User: A glutamate stands out among the largely nonpolar and small polar residues of a mostly helical site on my target, a DUF1643 domain-containing protein from Microbacteriaceae.

Target: MTTESIYANTLDNSARFLLGTEGENPLIVVGVNPSTAAPGDLDLTVTKVTEFARRNNFDSWVMLNLYPQRSTDPTDMHDVLDPALQAENERHIAAFINGRPLTILAAWGELMDSRPYLPTLLAGILTLPELSNCTWMSIDELTATGHPRHPSRAGYDWPLRPFDVVPYLAIVTARAEAKAKRRSGRAATLPRT

Starting 63-residue minibinder: MVEIYRLPGVLLLVLSSGKALVVRKEAGTFAVATSKQIKVYKYSSEEDFIRQVIKNLEELEKQ

A model of the two together, with the target as the first chain:
């Protein structure tokens, strides 16, 4: 509990790129977006991630996010992707991982479906050259709708399992495309009789 | 068969074997994914991209 903290943010603290503890073999945890919790705050997610890391023989952990905007409520996330935030997030992720063969826990849960730009953010992260030696994992079975579980929705003794993240990306991309077509189709049919 | 998915600036190609490519055009990178690993490569031109994709698909066929 007295290990040094990792925290990377914007000057106004409206975005957070990294939150974690220092170590040689961190568990990398990827959520949707950061909460308003600061270093030293003990929330359920931090408590869960700390224990998952310990039980699976990681000496530390670092939380990353698909989108770095801080908010407590996911409904406050930007409606439209900010490309500058995406680029800055990717720079921090790449620099921290730095080609190391780390384990990445997919932890965003059902919130992957909350914004149509989230699959694009996942694709950006997946194609960072610095992640080429990483292994993707998830907690236990996927949810009923096929998403990797968030630690707050899992027991401490649930196993980490290999996660086929690229086929998953295809599924959520198709879902987002279908939603966009339904909205486009409604607009196109309204001017007809 | 090959399934193709598009995201802004990203092309996702999924093969029937479960192997896949994720291409990020503006960054000049692509990822080649199997059930065991994901490897990421940089490319400098369309010709270079095509050459590297063919090479990686041939290597995946040998596994």
């Amino acid at each position: 509990m007295t290990t040094e903290s990792i925290y990377a943010n914007t000057l106004d603290n409206s975005a957070r790129f990294l939150l974690g503890t220092e170590g040689e073999n961190p568990l990398i945890v990827v959520g949707v977006n950061p909460s308003t919790a600061a270093p030293g705050d003990l929330d359920l997610t931090v408590t869960k991630v700390t224990e998952f890391a310990r039980r699976n023989n990681f000496d530390s952990w670092v939380m990353l996010n698909l989108y770095p905007q801080r908010s407590t409520d996911p409904t406050d996330m930007h409606d439209v992707l900010d490309p500058a935030l995406q680029a800055e997030n990717e720079r921090h992720i790449a620099a921290f991982i730095n080609g190391r063969p780390l384990t990445i826990l997919a932890a965003w849960g059902e919130l992957m479906d909350s914004r149509p730009y989230l699959p694009t953010l996942l694709a950006g992260i997946l194609t960072l050259p610095e992640l080429s030696n990483c292994t993707w994992m998830s907690i236990d079975e996927l949810t009923a709708t096929g998403h990797p579980r968030h630690p707050s929705r899992a027991g401490y003794d649930w196993p980490l399992r290999p996660f086929d993240v690229v086929p998953y990306l295809a599924i959520v991309t198709a879902r987002a495309e279908a939603k966009a077509k339904r909205r486009s189709g409604r607009a196109a049919t309204l001017p007809r009789t | 068969m090959v399934e193709i998915y598009r995201l802004p600036g990203v092309l996702l190609l999924v093969l029937s074997s479960g192997k896949a490519l994720v291409v990020r055009k503006e960054a000049g990178t692509f990822a080649v994914a199997t059930s065991k690993q994901i490897k990421v490569y940089k490319y400098s031109s369309e010709e270079d991209f095509i050459r590297q994709v063919i090479k990686n698909l041939e290597e995946l066929e040998k596994q």

How do they meet?

Advisor: All structures and binding outcomes here are computed predictions, not assay results. That glutamate, target E90, forms a salt bridge with binder R24, while the binder's strands lie across the target helices around T127 and L169. The starting design is the reference until a variant is predicted to bind better.

User: Binder Y5 touches target A170, T173 and A174, R24 pairs with E90, and V40 rests against T127 to P129 and S132. Is binding lower or higher after Y5L, R24H and V40Y?

Advisor: Much lower, by prediction. Y40 hydrogen-bonds to the backbone of target L126, but L5 loses A170 and the salt bridge disappears. Any of the three mutations could be responsible.

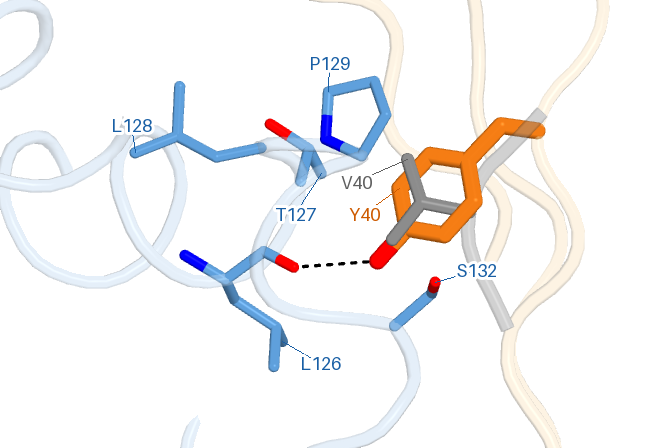
V40Y beside target L126 to P129 and S132, with the old side chain gray, the new one orange and target residues blue. Here and below, any dashes link polar atoms that lie close in one sampled model; a bond that most other predictions lack is treated as absent in the text.

User: Binder L12 sits against target L169 and A170, and S35 grazes D164. What do Y5I, L12Y and S35A do to affinity?

Advisor: They sharply lower predicted affinity. No reliable bound structure emerges, so contacts cannot explain why.

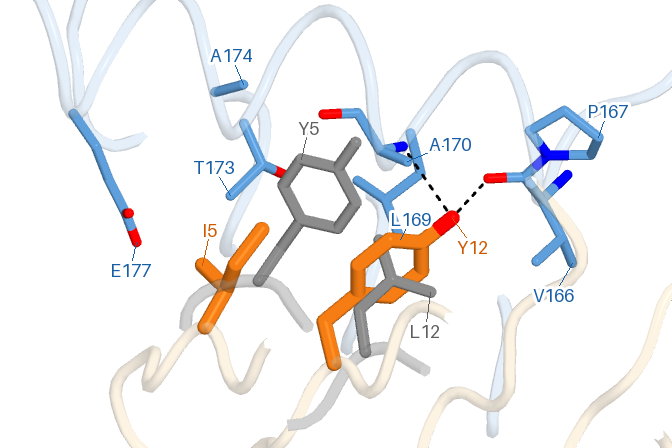
L12Y and Y5I near target L169, A170, T173 and A174.

User: Binder I38, on the fifth strand, brushes target L126, S132, W136, V165 and V166. Which way does binding move with I38V?

Advisor: Downward, in the prediction. V38 settles against target V166 and binder A31 reaches T127, while Y5 loses A170. That exchange offers no clear cause.

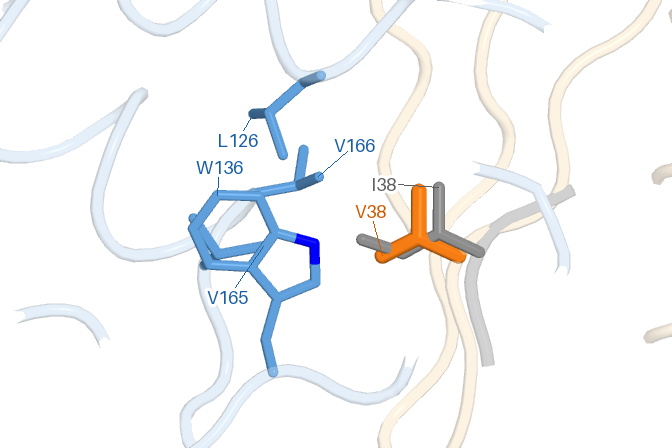
I38V with target L126, W136, V165 and V166.

User: Binder R6 makes a backbone hydrogen bond to target E177. Is binding lower or higher after R6K, combined with R24Y and V40I?

Advisor: Predicted binding is far lower, with no dependable placement. Tyrosine cannot form a salt bridge with target E90, which may contribute.

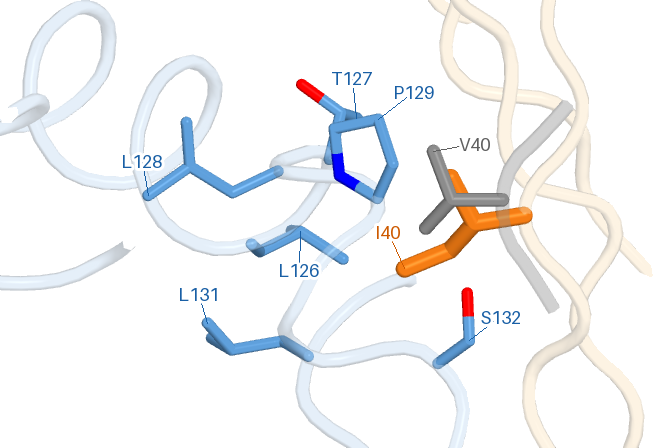
V40I near target T127, P129 and S132.

User: Binder K42 leans on target P129. What do R6H, R24Y and K42V do to affinity?

Advisor: Computed affinity falls steeply, again without a trustworthy complex. Three positive side chains go at once, so their effects cannot be separated.

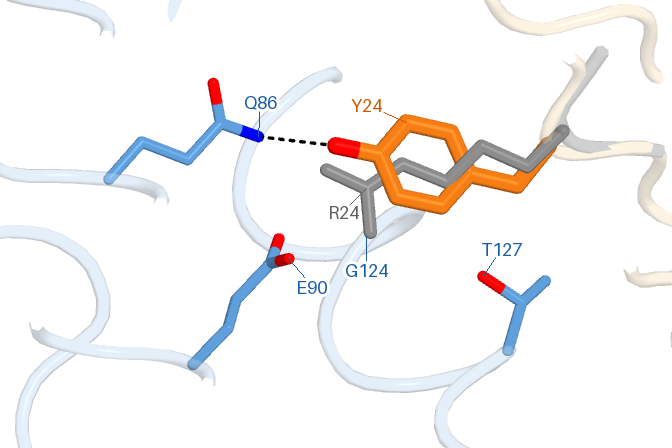
R24Y with target Q86, E90, G124 and T127.

User: Binder L7, on the first strand, contacts target P119 and T173. Where does L7V take binding?

Advisor: Far downward, as modelled. V7 keeps target T173 and trades P119 for T120, while binder T29 and V40 lose some packing. The shorter, branched side chain may seat the sheet less well.

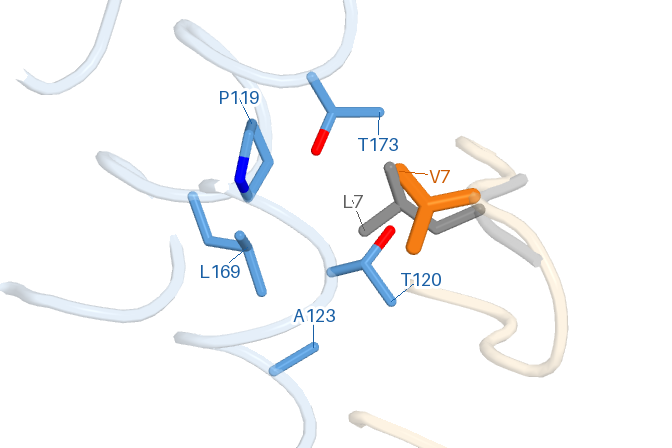
L7V among target P119, T120, A123, L169 and T173.

User: Is binding lower or higher after R6E alone, at the position bonded to target E177?

Advisor: Much lower, by prediction. E6 only grazes E177, and binder V22 loses target L169. The original bond uses the backbone, but repulsion between acidic side chains could still disrupt it.

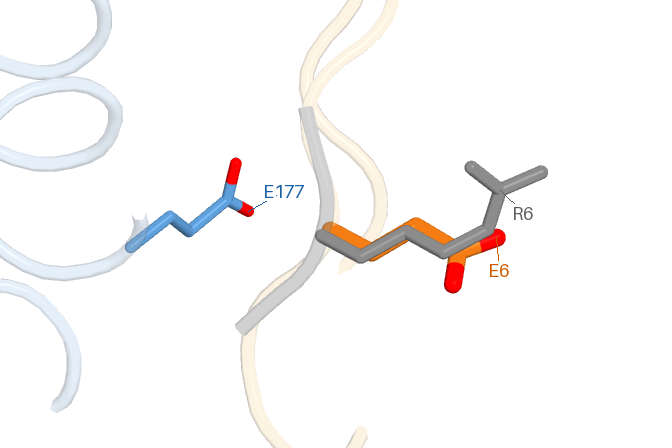
R6E beside target E177.

User: What does L12K do to affinity, replacing the leucine against target L169 and A170?

Advisor: It greatly lowers predicted affinity and leaves the binder's position uncertain. Burying a charge against this nonpolar patch is probably costly.

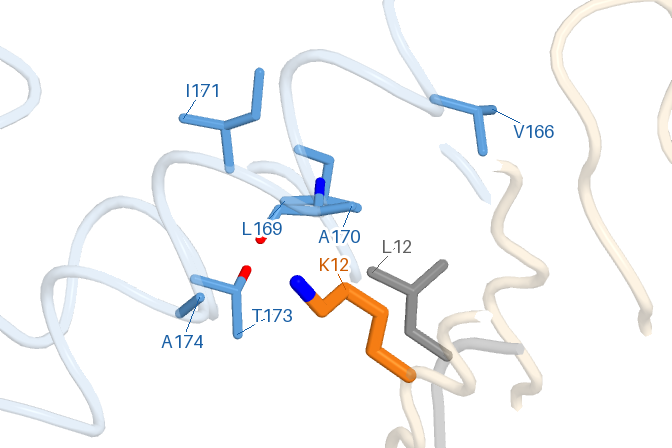
L12K near target V166, L169, A170 and T173.

User: Binder K39 hydrogen-bonds to target N133. Which way does binding move with L7V, L12K and K39E?

Advisor: Steeply downward in the prediction, with no credible complex. The first two mutations are each damaging alone, so this says little about K39E.

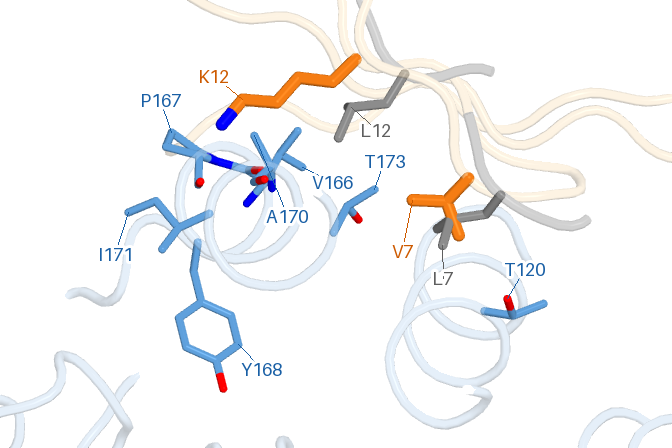
L12K and L7V laid onto the earlier design's pose, near target T120, V166, A170 and T173.

User: Binder V22, on the third strand, meets target T127, V166 and L169. Is binding lower or higher after L7M, L12P and V22A?

Advisor: Far lower, as computed, and no reliable arrangement appears. Proline may disrupt the second strand and alanine offers less packing surface, though neither effect is isolated.

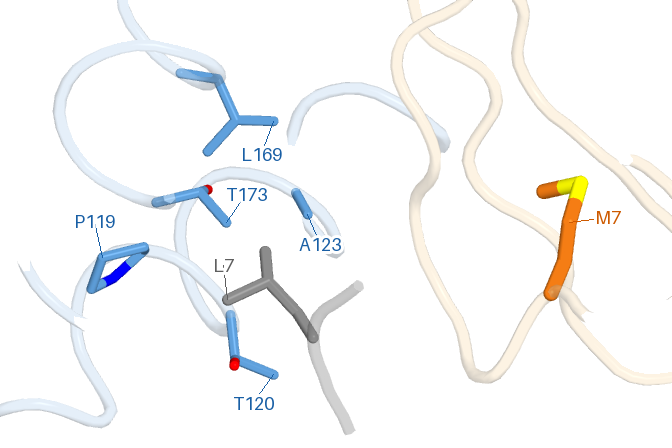
L7M laid onto the earlier design's pose, near target P119, A123 and T173.

User: What does S35V do to affinity, in the binder loop that skims target D164?

Advisor: Predicted affinity drops sharply. V35 meets target P167 and contacts rearrange elsewhere, with binder L7 losing P119 and T173. The new loop contact may pull the sheet out of position.

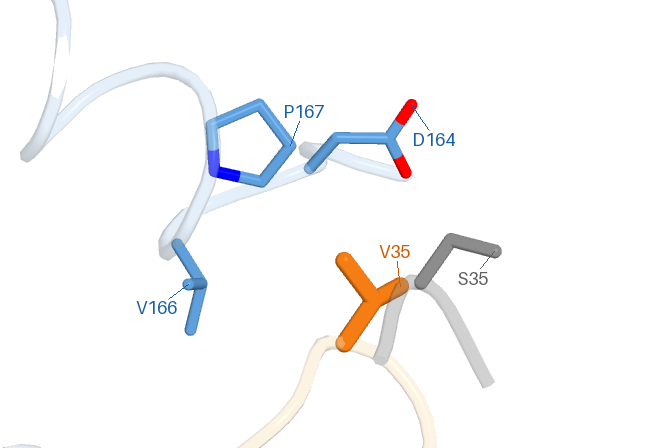
S35V near target D164, V166 and P167, with the old binder laid onto the new pose.

User: Returning to the arginine bonded to target E177, where does R6D send binding?

Advisor: Far downward, by prediction. D6 holds no lasting contact, and binder V10 loses target A123 amid other shifts. As with R6E, charge repulsion is plausible. The starting design remains the reference.

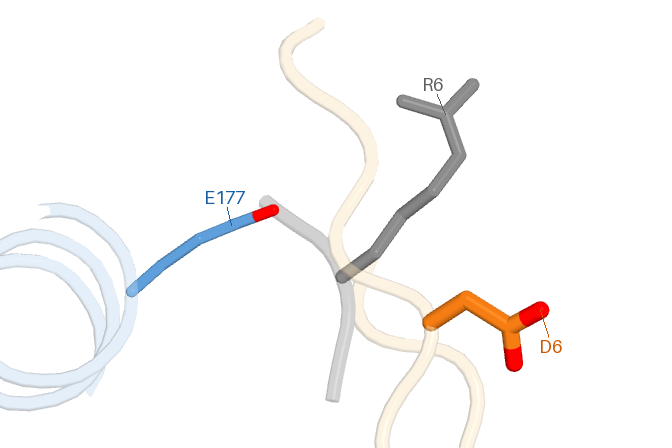
R6D beside target E177.

User: I50, in the binder's helix, has no persistent target contact. Is binding lower or higher after I50E?

Advisor: Higher, as predicted, and this variant becomes the reference. E50 makes no steady contact either, but the binder shifts. Its Y5 gains target E177, P8 gains T120 and L12 gains T173, while Y5 loses A170, L7 loses P119 and A20 loses V166. The effect seems indirect, and the contacts do not reveal its cause.

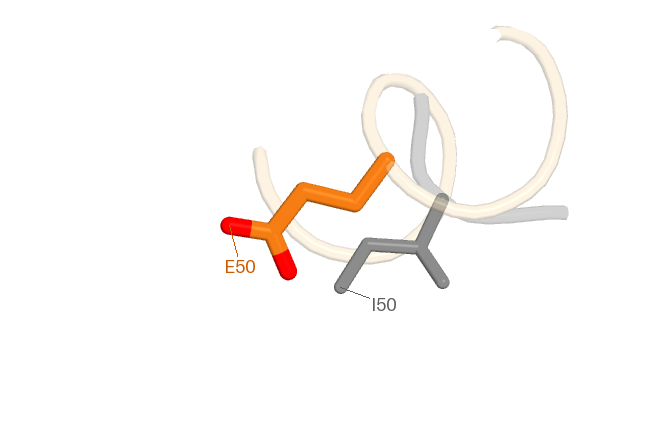
I50E, with the old binder laid onto the new pose.

User: Now binder L12 touches target L169, A170 and T173, R24 bonds to E90 and the G124 backbone, and A33 meets T127. What do L12F, R24K and A33Q do to affinity?

Advisor: They lower predicted affinity greatly. F12 keeps the same partners, K24 retains the salt bridge but loses the G124 bond, and Q33 moves to target L126. Extra bulk or lysine's more limited hydrogen bonding could be responsible.

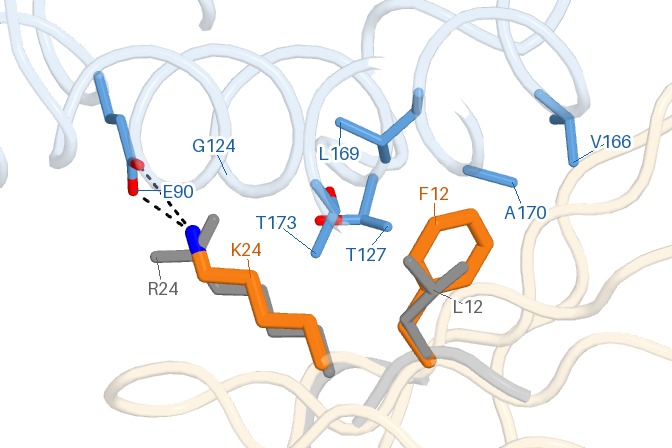
R24K and L12F with target E90, G124, T127, L169, A170 and T173.

User: In this reference, binder V40 rests only on target P129. Which way does binding move with V40R?

Advisor: Nowhere; predicted binding stays about flat, so the reference stands. R40 only brushes P129, while binder I38 gains target T127 and L128, perhaps compensating.

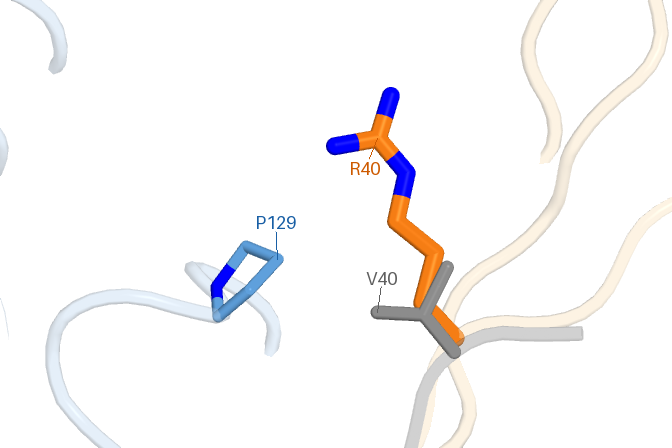
V40R beside target P129.

User: Binder L13, on the second strand, makes no regular target contact. Is binding lower or higher after L13F?

Advisor: Neither; the prediction is essentially unchanged, and the mutation is not kept. Binder A20 regains target V166, but F13 stays out of contact. Strand side chains alternate sides, so it probably points away from the face L12 uses.

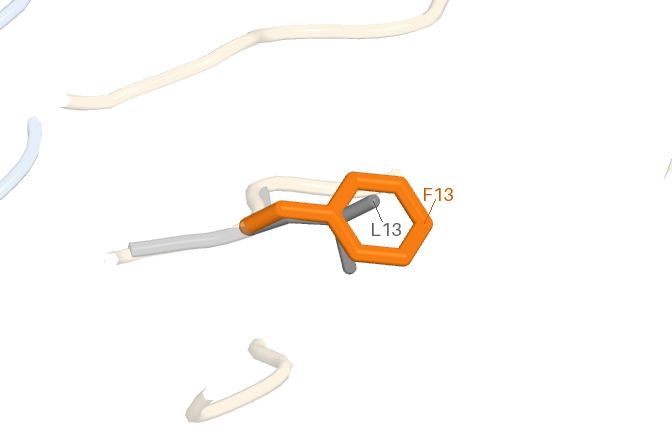
L13F in the binder, with no target residue close enough to draw.

User: Binder G18 lightly touches target P167, and A31 grazes T127. What do G18R and A31S, with R24H at the salt bridge, do to affinity?

Advisor: Computed affinity falls a long way, with no dependable bound structure. Losing the pairing with target E90 is a plausible cause, but the other mutations may matter too.

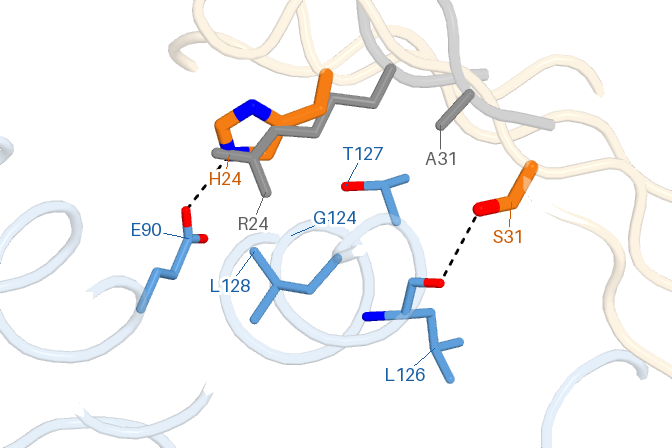
R24H and A31S near target E90, G124 and T127.

User: Binder P8 contacts target T120, V22 meets L126, T127 and L169, and I38 touches L131 and S132. Which way does binding move with P8G, V22I and I38V?

Advisor: Upward, by prediction, making this the reference. G8 only grazes target T120, I22 keeps its partners, and V38 lies against T127, P129 and S132, with a backbone hydrogen bond to S132. Binder L7 gains target T120, A123 and L169, although R24 loses its G124 bond. A more flexible loop may let L7 settle, but no single mutation earns the credit. I38V alone is unfavorable in the starting design, so its companions or the shifted pose probably matter.

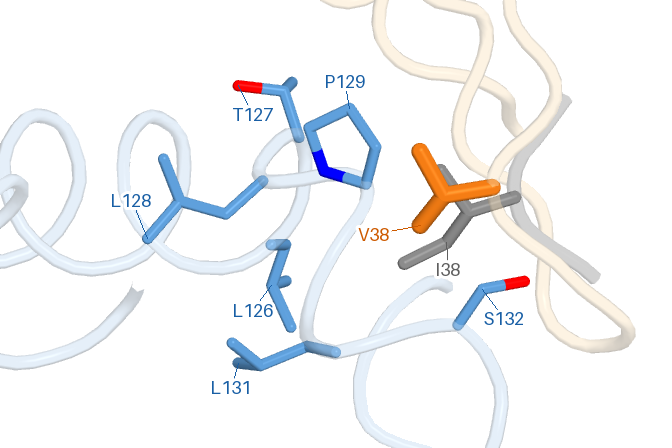
I38V near target T127, P129, L131 and S132.

User: Which design is best overall?

Advisor: The one carrying P8G, V22I, I38V and I50E, which has a confidently modelled interface and is predicted to bind far better than the start.

Final sequence: MVEIYRLGGVLLLVLSSGKALIVRKEAGTFAVATSKQVKVYKYSSEEDFERQVIKNLEELEKQ

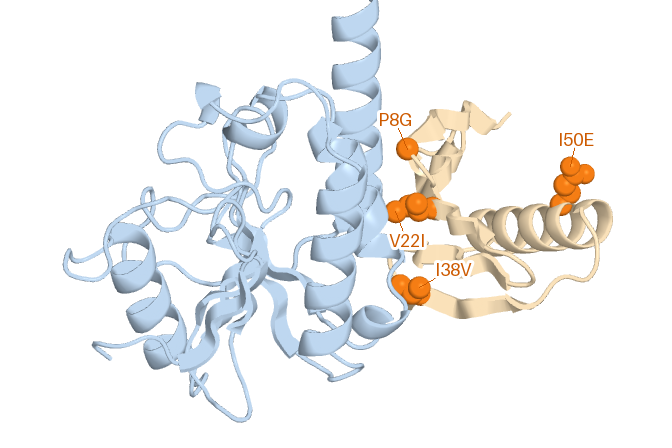
The final complex, with the target pale blue, the binder pale orange and side chains that differ from the start as orange spheres.

User: What does this target want from a binder?

Advisor: The predictions favor a nonpolar sheet face: binder Y5 against target T173, A174 and E177, leucines at 7 and 12 against L169 and T173, and V10 and V14 on A123 and A170 respectively. Binder I22, A33 and V38 gather around target T127. For polar contacts, they favor arginine at binder 24, bonding to target E90 and T127, and serine at 35, bonding to D164. Every variant replacing R24 fares far worse, though always alongside other mutations.

In the binder, the predictions argue against acidic residues at 6, lysine at 12, and valine at 7 or 35. They tolerate phenylalanine at 13 and arginine at 40, and they favor glutamate at 50 even though it lies outside the interface.